# Nanobody designs against an Actinomycetota ribonuclease H

Target, ribonuclease H from Actinomycetota: MSVLCSDLCDAECVTTVVYTDGACSGNPGPGGWAWAVVDGGFASGGEAHSTNQRMEIMAAFEAVKSHSGPLEVVSDSTYVVHCFRDRWHDGWKRRGWKNSQRKPVANRDLWEPFIDLVLSRGDVTFRWVKGHAGDPMNDLVDRLAVEAATTQREASGSERPTNLGPADTFGTGESAQGIVDDSRAYPDDDQLSLF

Starting nanobody, numbered sequentially rather than by an antibody scheme: QVQLVESGGGLVQPRGSLRLSCAASGFISSILMMSWYRQAPGKEREMVSTIILFSNRTNYSDSVKGRFTISRDNAKNTVYLHMNSLKPEDTAVYYCNALARSGSPWGQGTQVTVSS

Computed backbone of the complex, before any changes:
């Protein structure tokens, strides 16, 4: 049961925190996106031919589309987070969707509807996290995105999935359980081409 | 950063078998997924097989399904491609790719040639 925020105490206006991540094999290649809510559900899906940057946008976009109250989107993607932090979208719209080098903005087909949604909502914020910070929610969405990139199937649930396997992959000299480094730093595009 | 080195390619007769290896080094604890791709002369690079290291989930292109098997040996930080029932159309340079924290590095490739 939801009620209007103006009719409730501060607890009813608590911001939902959602983690997002994208993954892409080969880059370009099969991609996956995912989001997961702290103390809530998740969703993921695939795109047969994509890039990591596109999947990062898609993950955040799907998260915003799926939630209606105040929302904080947590991402390790500087591409997504800095667009809103540094207001790249203002320059893009002023220049008719050209970047500072007067070239068409990459991924406009995803960016434009996503930005329009965020701005129309007015209650969506973005926070960057370093993926190597040991955050279990980052690890969860990273694995969900990788699974979706491989399976190319949509998945969702009201609770965290429990079947994503052990945390460790390589690095112990044996097939062992261990800490998965869930930080992600994909190669940067030319920074001038982004804003 | 992660480095990948492929090996095991060579010349083989039709219906023969080969095992390719991809050894990973560097920041290998950051690798979540390993893949084999191939590129035949005049063709685009295509996915052959993928393995998710944390779940052992695998995937194969339709052209190799049932003939190729991807596997791993965590003790050696190595992924293998076991190729059986080889055909001339499998002739290509085979590349290993990793999805890792610092990017999606590629190996230098190993040539597989299936003679007619």
């Amino acid at each position: 049961m939801s009620v209007l925020c103006s009719d409730l105490c501060d607890a009813e206006c608590v911001t939902t925190v959602v983690y997002t991540d994208g993954a892409c094999s080969g880059n370009p290649g099969p991609g996956g996106w995912a989001w997961a809510v702290v103390d809530g559900g998740f969703a993921s899906g695939g795109e047969a031919h994509s890039t990591n940057q596109r999947m990062e946008i898609m993950a955040a976009f799907e998260a915003v589309k799926s939630h209606s109250g105040p929302l904080e989107v947590v991402s390790d993607s500087t591409y997504v987070v800095h667009c809103f932090r540094d207001r790249w979208h203002d320059g893009w719209k002023r220049r008719g969707w050209k970047n500072s080098q007067r070239k068409p903005v990459a991924n406009r087909d995803l960016w434009e509807p996503f930005i329009d949604l965020v701005l129309s909502r007015g209650d969506v914020t973005f926070r960057w996290v370093k993926g190597h910070a040991g955050d279990p929610m980052n690890d969860l969405v990273d694995r969900l995105a990788v699974e979706a990139a491989t399976t190319q199937r949509e998945a969702s649930g009201s609770e965290r999935p429990t079947n994503l396997g052990p945390a460790d992959t390589f690095g112990t000299g044996e097939s062992a359980q261990g800490i998965v480094d869930d930080s992600r730093a994909y190669p940067d595009d030319d920074q001038l081409s982004l804003f | 950063q992660v480095q990948l080195v492929e090996s095991g390619g060579g010349l083989v007769q039709p219906r023969g078998s080969l095992r390719l290896s991809c050894a990973a080094s560097g920041f290998i604890s950051s690798i979540l997924m390993m893949s084999w791709y191939r590129q035949a002369p005049g063709k685009e690079r295509e996915m052959v097989s993928t393995i998710i290291l944390f779940s052992n989930r695998t995937n194969y292109s339709d052209s190799v399904k049932g003939r190729f098997t991807i596997s791993r040996d965590n003790a050696k930080n190595t992924v293998y491609l076991h190729m059986n029932s080889l055909k001339p159309e499998d002739t290509a340079v085979y590349y290993c790719n990793a999805l890792a924290r610092s990017g999606s590095p590629w190996g230098q490739g190993t040539q597989v040639t299936v003679s007619s």

All structures and binding outcomes described here came from calculation, and none was measured.

## Variant 1: p.Ser55Asn/p.Arg57His/p.Leu99Thr

In the starting nanobody's CDR2, Ser55 hydrogen-bonded to target Glu147. Arg57 formed a salt bridge with that glutamate and touched Thr151, but lay near the target's positively charged Arg153. In CDR3, Leu99 only grazed the target around Ala23 and Val146.

The three changes together were predicted to improve binding, and this variant became the template, the best design so far and the basis for further changes. Asn55 and His57 both hydrogen-bonded to Glu147, while Thr99 lightly touched target Cys24 and Ser25. Histidine may have kept a polar grip on the glutamate while easing repulsion from Arg153, though no change was tested alone.

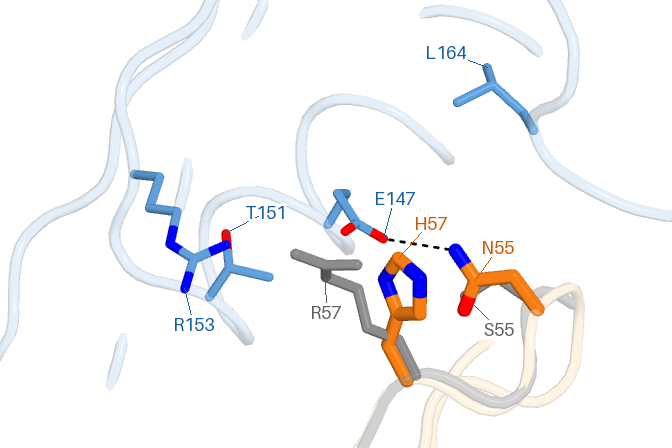
The p.Arg57His and p.Ser55Asn changes near target Glu147, Thr151 and Arg153, with old side chains gray, new ones orange and target residues blue. Each close-up shows one of several predicted models, with close polar atoms joined by dashes; the text goes by what most predictions agree on, which may be fewer bonds.

## Variant 2: p.Phe27Leu

Phe27, in CDR1, rested against target Asp181 and Asp182. With leucine there, predicted binding was essentially unchanged, and the template was kept. Leu27 leaned on target Val180 instead, suggesting that the ring's contacts were easily replaced.

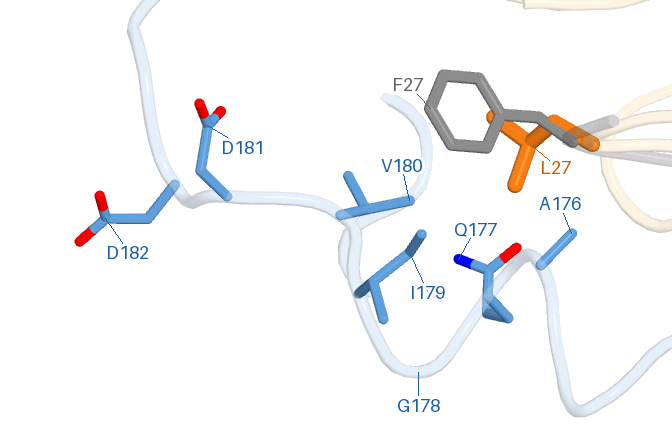
The p.Phe27Leu change beside target Val180, Asp181 and Asp182.

## Variant 3: p.Ile28Tyr/p.Ser29Gln/p.Met33Thr

All three positions lay in CDR1. Ile28 sat against target Gly171, Ser29 brushed Asp168 and Phe170, and Met33 lay across Ser25 and Val146.

This variant was expected to be a much weaker binder and was dropped. It could not be placed reliably on the target, so its contacts were unknown. Threonine may have been too short to span the surface that methionine covered, but the larger residues at 28 and 29 could also have been responsible.

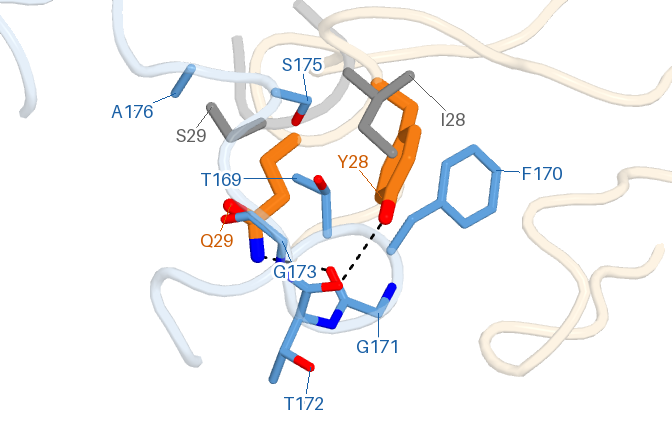
The p.Ser29Gln and p.Ile28Tyr changes beside target Thr169, Phe170 and Gly171.

## Variant 4: p.Gly26Pro/p.Met33Leu/p.Asn55Leu

The nanobody's Gly26, in CDR1, had no consistent target contact. Met33 touched target Ser25 and Val146, and Asn55 hydrogen-bonded to Glu147.

The calculation strongly disfavored this combination, leaving the template in place. No dependable binding geometry emerged. A leucine side chain at 55 cannot hydrogen-bond to glutamate, proline might have distorted CDR1, and branching at 33 might have fitted poorly; these effects could not be separated.

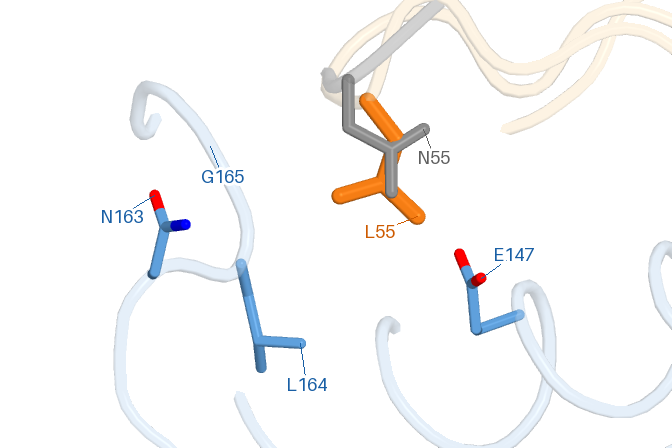
The p.Asn55Leu change near target Glu147 and Leu164, with the variant overlaid on the template's pose.

## Variant 5: p.Phe27Lys

This change put a positive charge in CDR1 where Phe27 met target Asp181 and Asp182. It was predicted to leave binding about the same and was not retained. Lys27 only skimmed Asp181 and formed no salt bridge. Nearby acidic residues were apparently not enough to hold a flexible lysine in place.

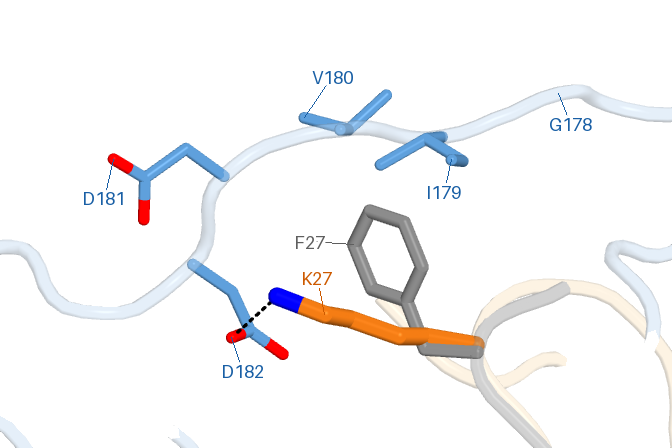
The p.Phe27Lys change beside target Ile179, Asp181 and Asp182.

## Variant 6: p.Met33Tyr/p.Leu53Thr/p.Phe54Leu

Met33 bridged target Ser25 and Val146. In CDR2, Leu53 pressed on target Phe170, and Phe54 nestled among Arg143, Val146 and Leu164.

Predicted binding was sharply reduced, and the changes were discarded. The position of the nanobody was too uncertain to assign contacts. Smaller residues at 53 and 54 may have given up nonpolar contact, while tyrosine may have crowded position 33. As in variants 3 and 4, Met33 had been replaced, but each time alongside other residues.

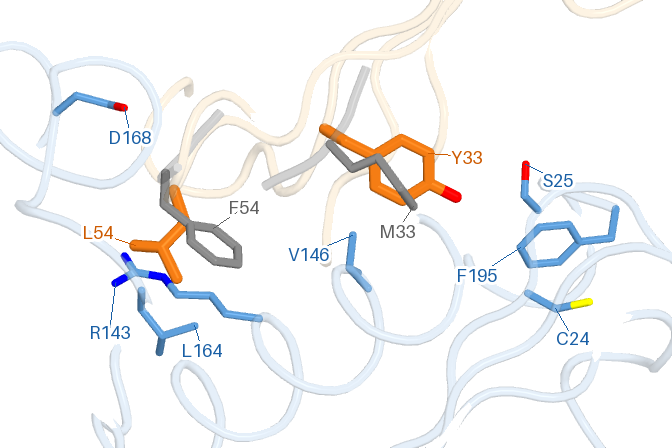
The p.Phe54Leu and p.Met33Tyr changes near target Ser25, Arg143, Val146 and Leu164.

## Variant 7: p.Ser104Asn

Ser104, in CDR3, made only glancing contact with target Cys24, Gly26 and Asn27.

Asparagine was predicted to strengthen binding greatly, and this variant became the template. Asn104 hydrogen-bonded to the backbone of target Cys24 and to Asn52, and settled against Gly26 and Asn27. Its longer side chain probably reached partners that serine could not, with an amide able both to donate and to accept hydrogen bonds.

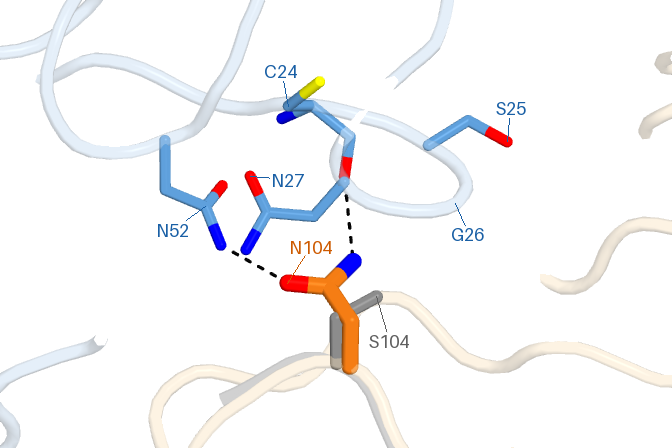
The p.Ser104Asn change among target Cys24, Gly26, Asn27 and Asn52.

## Variant 8: p.Thr99Phe

In the current template, Thr99 of CDR3 hydrogen-bonded to the backbone of target Cys24.

The phenylalanine variant was expected to be a stronger binder and took over as the template. Phe99 gave up the hydrogen bond but lay against target Ala23 and Val146. Filling the nonpolar space between that strand and helix seemed to be worth more than the polar contact.

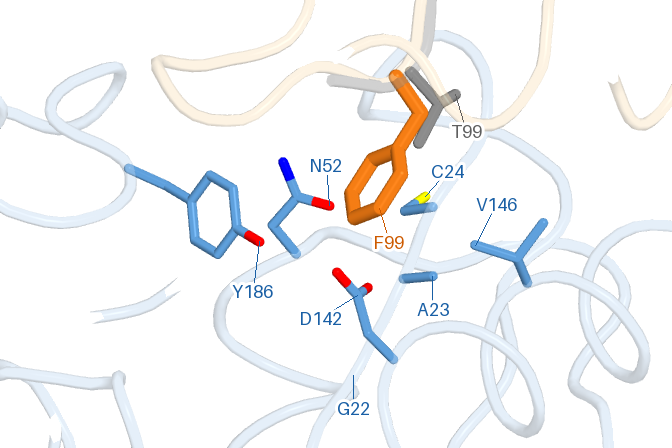
The p.Thr99Phe change near target Ala23, Cys24 and Val146.

## Variant 9: p.Phe99Met

Methionine replaced the CDR3 ring that touched target Ala23 and Val146. This was predicted to impair binding severely, so Phe99 stayed.

Met99 lay along target Ala23, Cys24 and Ser25 and no longer rested on Val146. Elsewhere, nanobody Leu32 lost its packing against target Asp142, and nanobody Asn97 its packing against target Gly26. Hydrophobicity alone appeared insufficient, as the original leucine's slight contacts had also suggested. The broad, rigid ring may have helped seat neighboring residues.

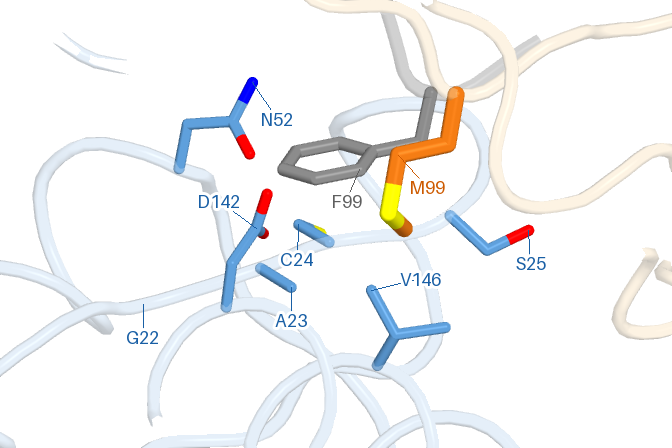
The p.Phe99Met change near target Ala23, Cys24, Ser25 and Val146.

## Variant 10: p.Phe27Leu

The change from variant 2 was made on the current template, where Phe27 only brushed target Ser175 and Gln177 through Ile179. The calculation neither favored nor disfavored it, and phenylalanine remained. Leu27 had no persistent target contact, consistent with a peripheral position whose partners varied between models.

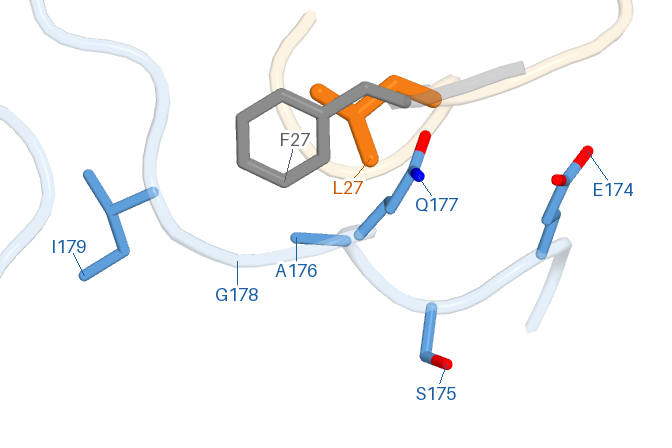
The p.Phe27Leu change beside target Ser175, Gln177, Gly178 and Ile179.

## Variant 11: p.Asn55Ile

Asn55, in CDR2, hydrogen-bonded to Glu147 on the target helix. Isoleucine was predicted to weaken binding substantially and was not adopted.

Ile55 made only faint contact with target Glu147, Leu164 and Ala167, and the nanobody shifted on the target. Serine and asparagine had both bonded to the glutamate, so losing a hydrogen-bond donor was the likely cause. The same loss may have contributed in variant 4.

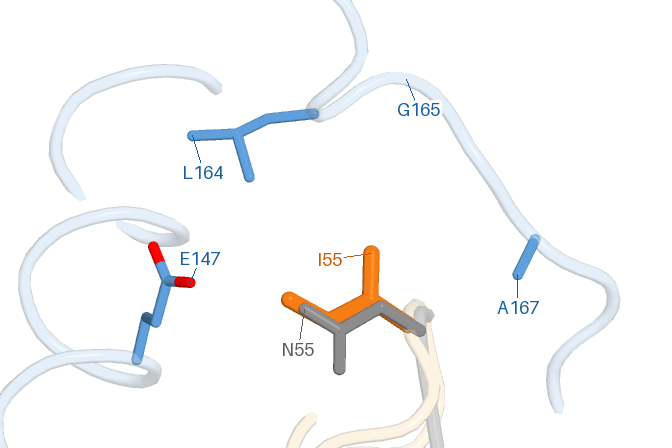
The p.Asn55Ile change near target Glu147, Leu164 and Ala167.

## Variant 12: p.Ile28Leu

Ile28, in CDR1, lay against target Phe170. Predicted binding was about the same with leucine, and the template stood. Leu28 kept the contact, suggesting that the aromatic ring accepted either branching pattern.

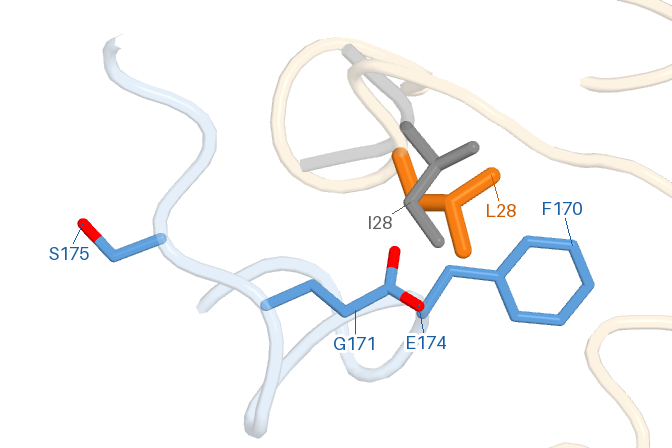
The p.Ile28Leu change beside target Phe170 and Gly171.

## Variant 13: p.Asn59Asp

Asn59, in CDR2, rested on target Thr150 and hydrogen-bonded to its backbone. The aspartate variant was expected to be a weaker binder, so asparagine was retained.

Asp59 lost the hydrogen bond and scarcely reached Thr150. The amide had probably donated to a backbone carbonyl, which a charged carboxylate of similar size could not do.

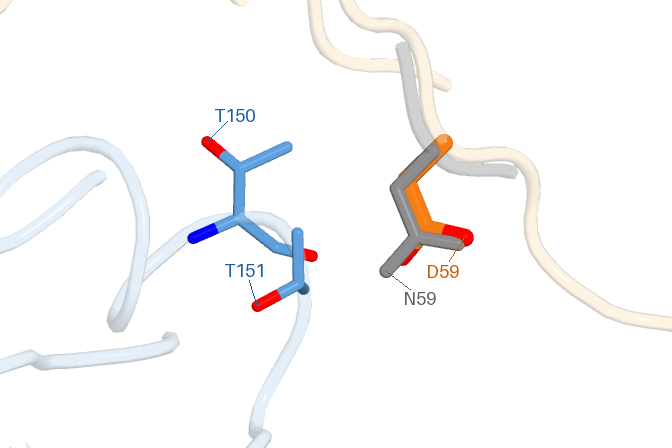
The p.Asn59Asp change beside target Thr150 and Thr151.

## Variant 14: p.Ile28Thr

A smaller, more polar residue replaced Ile28 at its contact with target Phe170. This left predicted binding essentially unchanged and was not carried forward. Thr28 still touched the ring, so modest contact seemed sufficient at this position.

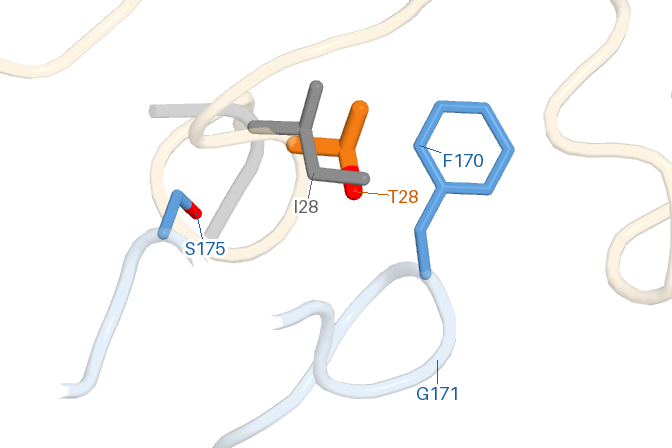
The p.Ile28Thr change beside target Phe170, Gly171 and Ser175.

## Variant 15: p.Phe27His/p.Leu53Ile/p.Arg101Val

Phe27 grazed the target loop around Gln177, and Leu53 lay against Thr169 and Phe170. Arg101, in CDR3, hydrogen-bonded to the backbone of target Gly131 and rested on that residue and His132.

The combination was heavily disfavored by the calculation and was set aside. No trustworthy model of the complex resulted. Given the earlier tolerance at 27, the likelier causes were the loss of arginine's reach and hydrogen bond or altered branching at 53, but neither was isolated.

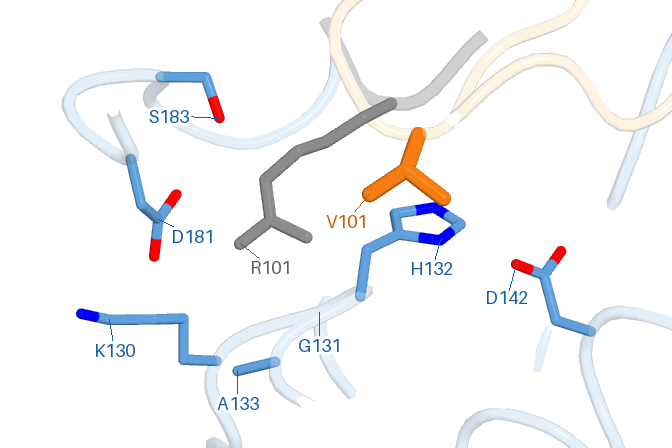
The p.Arg101Val change near target Gly131 and His132, with the variant overlaid on the template's pose.

## The best design

Variant 8 was the best overall, carrying p.Ser55Asn/p.Arg57His/p.Leu99Phe/p.Ser104Asn relative to the start. It was expected to be a much stronger binder than the starting nanobody, and its interface was modelled with confidence.

Final sequence: QVQLVESGGGLVQPRGSLRLSCAASGFISSILMMSWYRQAPGKEREMVSTIILFNNHTNYSDSVKGRFTISRDNAKNTVYLHMNSLKPEDTAVYYCNAFARSGNPWGQGTQVTVSS

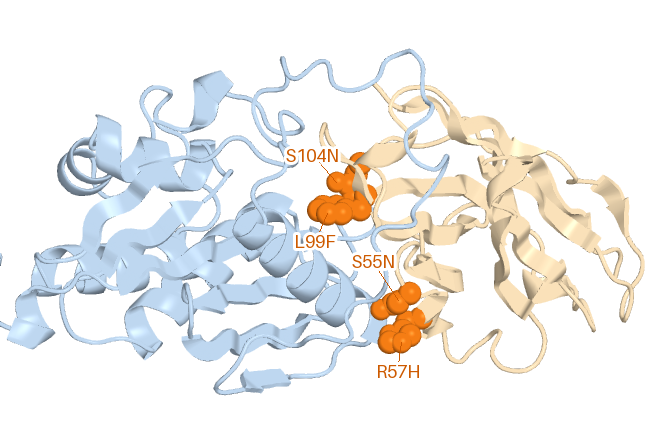
The final complex, with the target pale blue, the nanobody pale orange and side chains that differ from the start as orange spheres.

## What the predictions favored on this target

Along target Ala23 to Asn27, the predictions favored hydrogen bonding to the backbone beside close nonpolar contact. The clearest single gains came from nanobody Asn104, linking target Cys24 and Asn52, and Phe99, spanning target Ala23 and Val146. Nanobody Ser35, Tyr37, Asn97 and Trp106 also hydrogen-bonded to this stretch but were never varied.

On the target helix, the models favored hydrogen-bond donors at nanobody 55 for Glu147 and at 59 for the Thr150 backbone, with His57 also engaging Glu147. Hydrophobic nanobody residues, including Leu32, Met33, Ile52 and Phe54, covered target Val146, while Ile31, Met34 and Leu53 helped enclose target Phe170. Met33, Leu53, Phe54 and Arg101 seemed prudent to keep, although they were replaced only in combinations.

The calculations argued against methionine at nanobody 99, a nonpolar residue at 55 and an acid at 59. Position 27 tolerated leucine or lysine, and position 28 leucine or threonine, without predicted gain.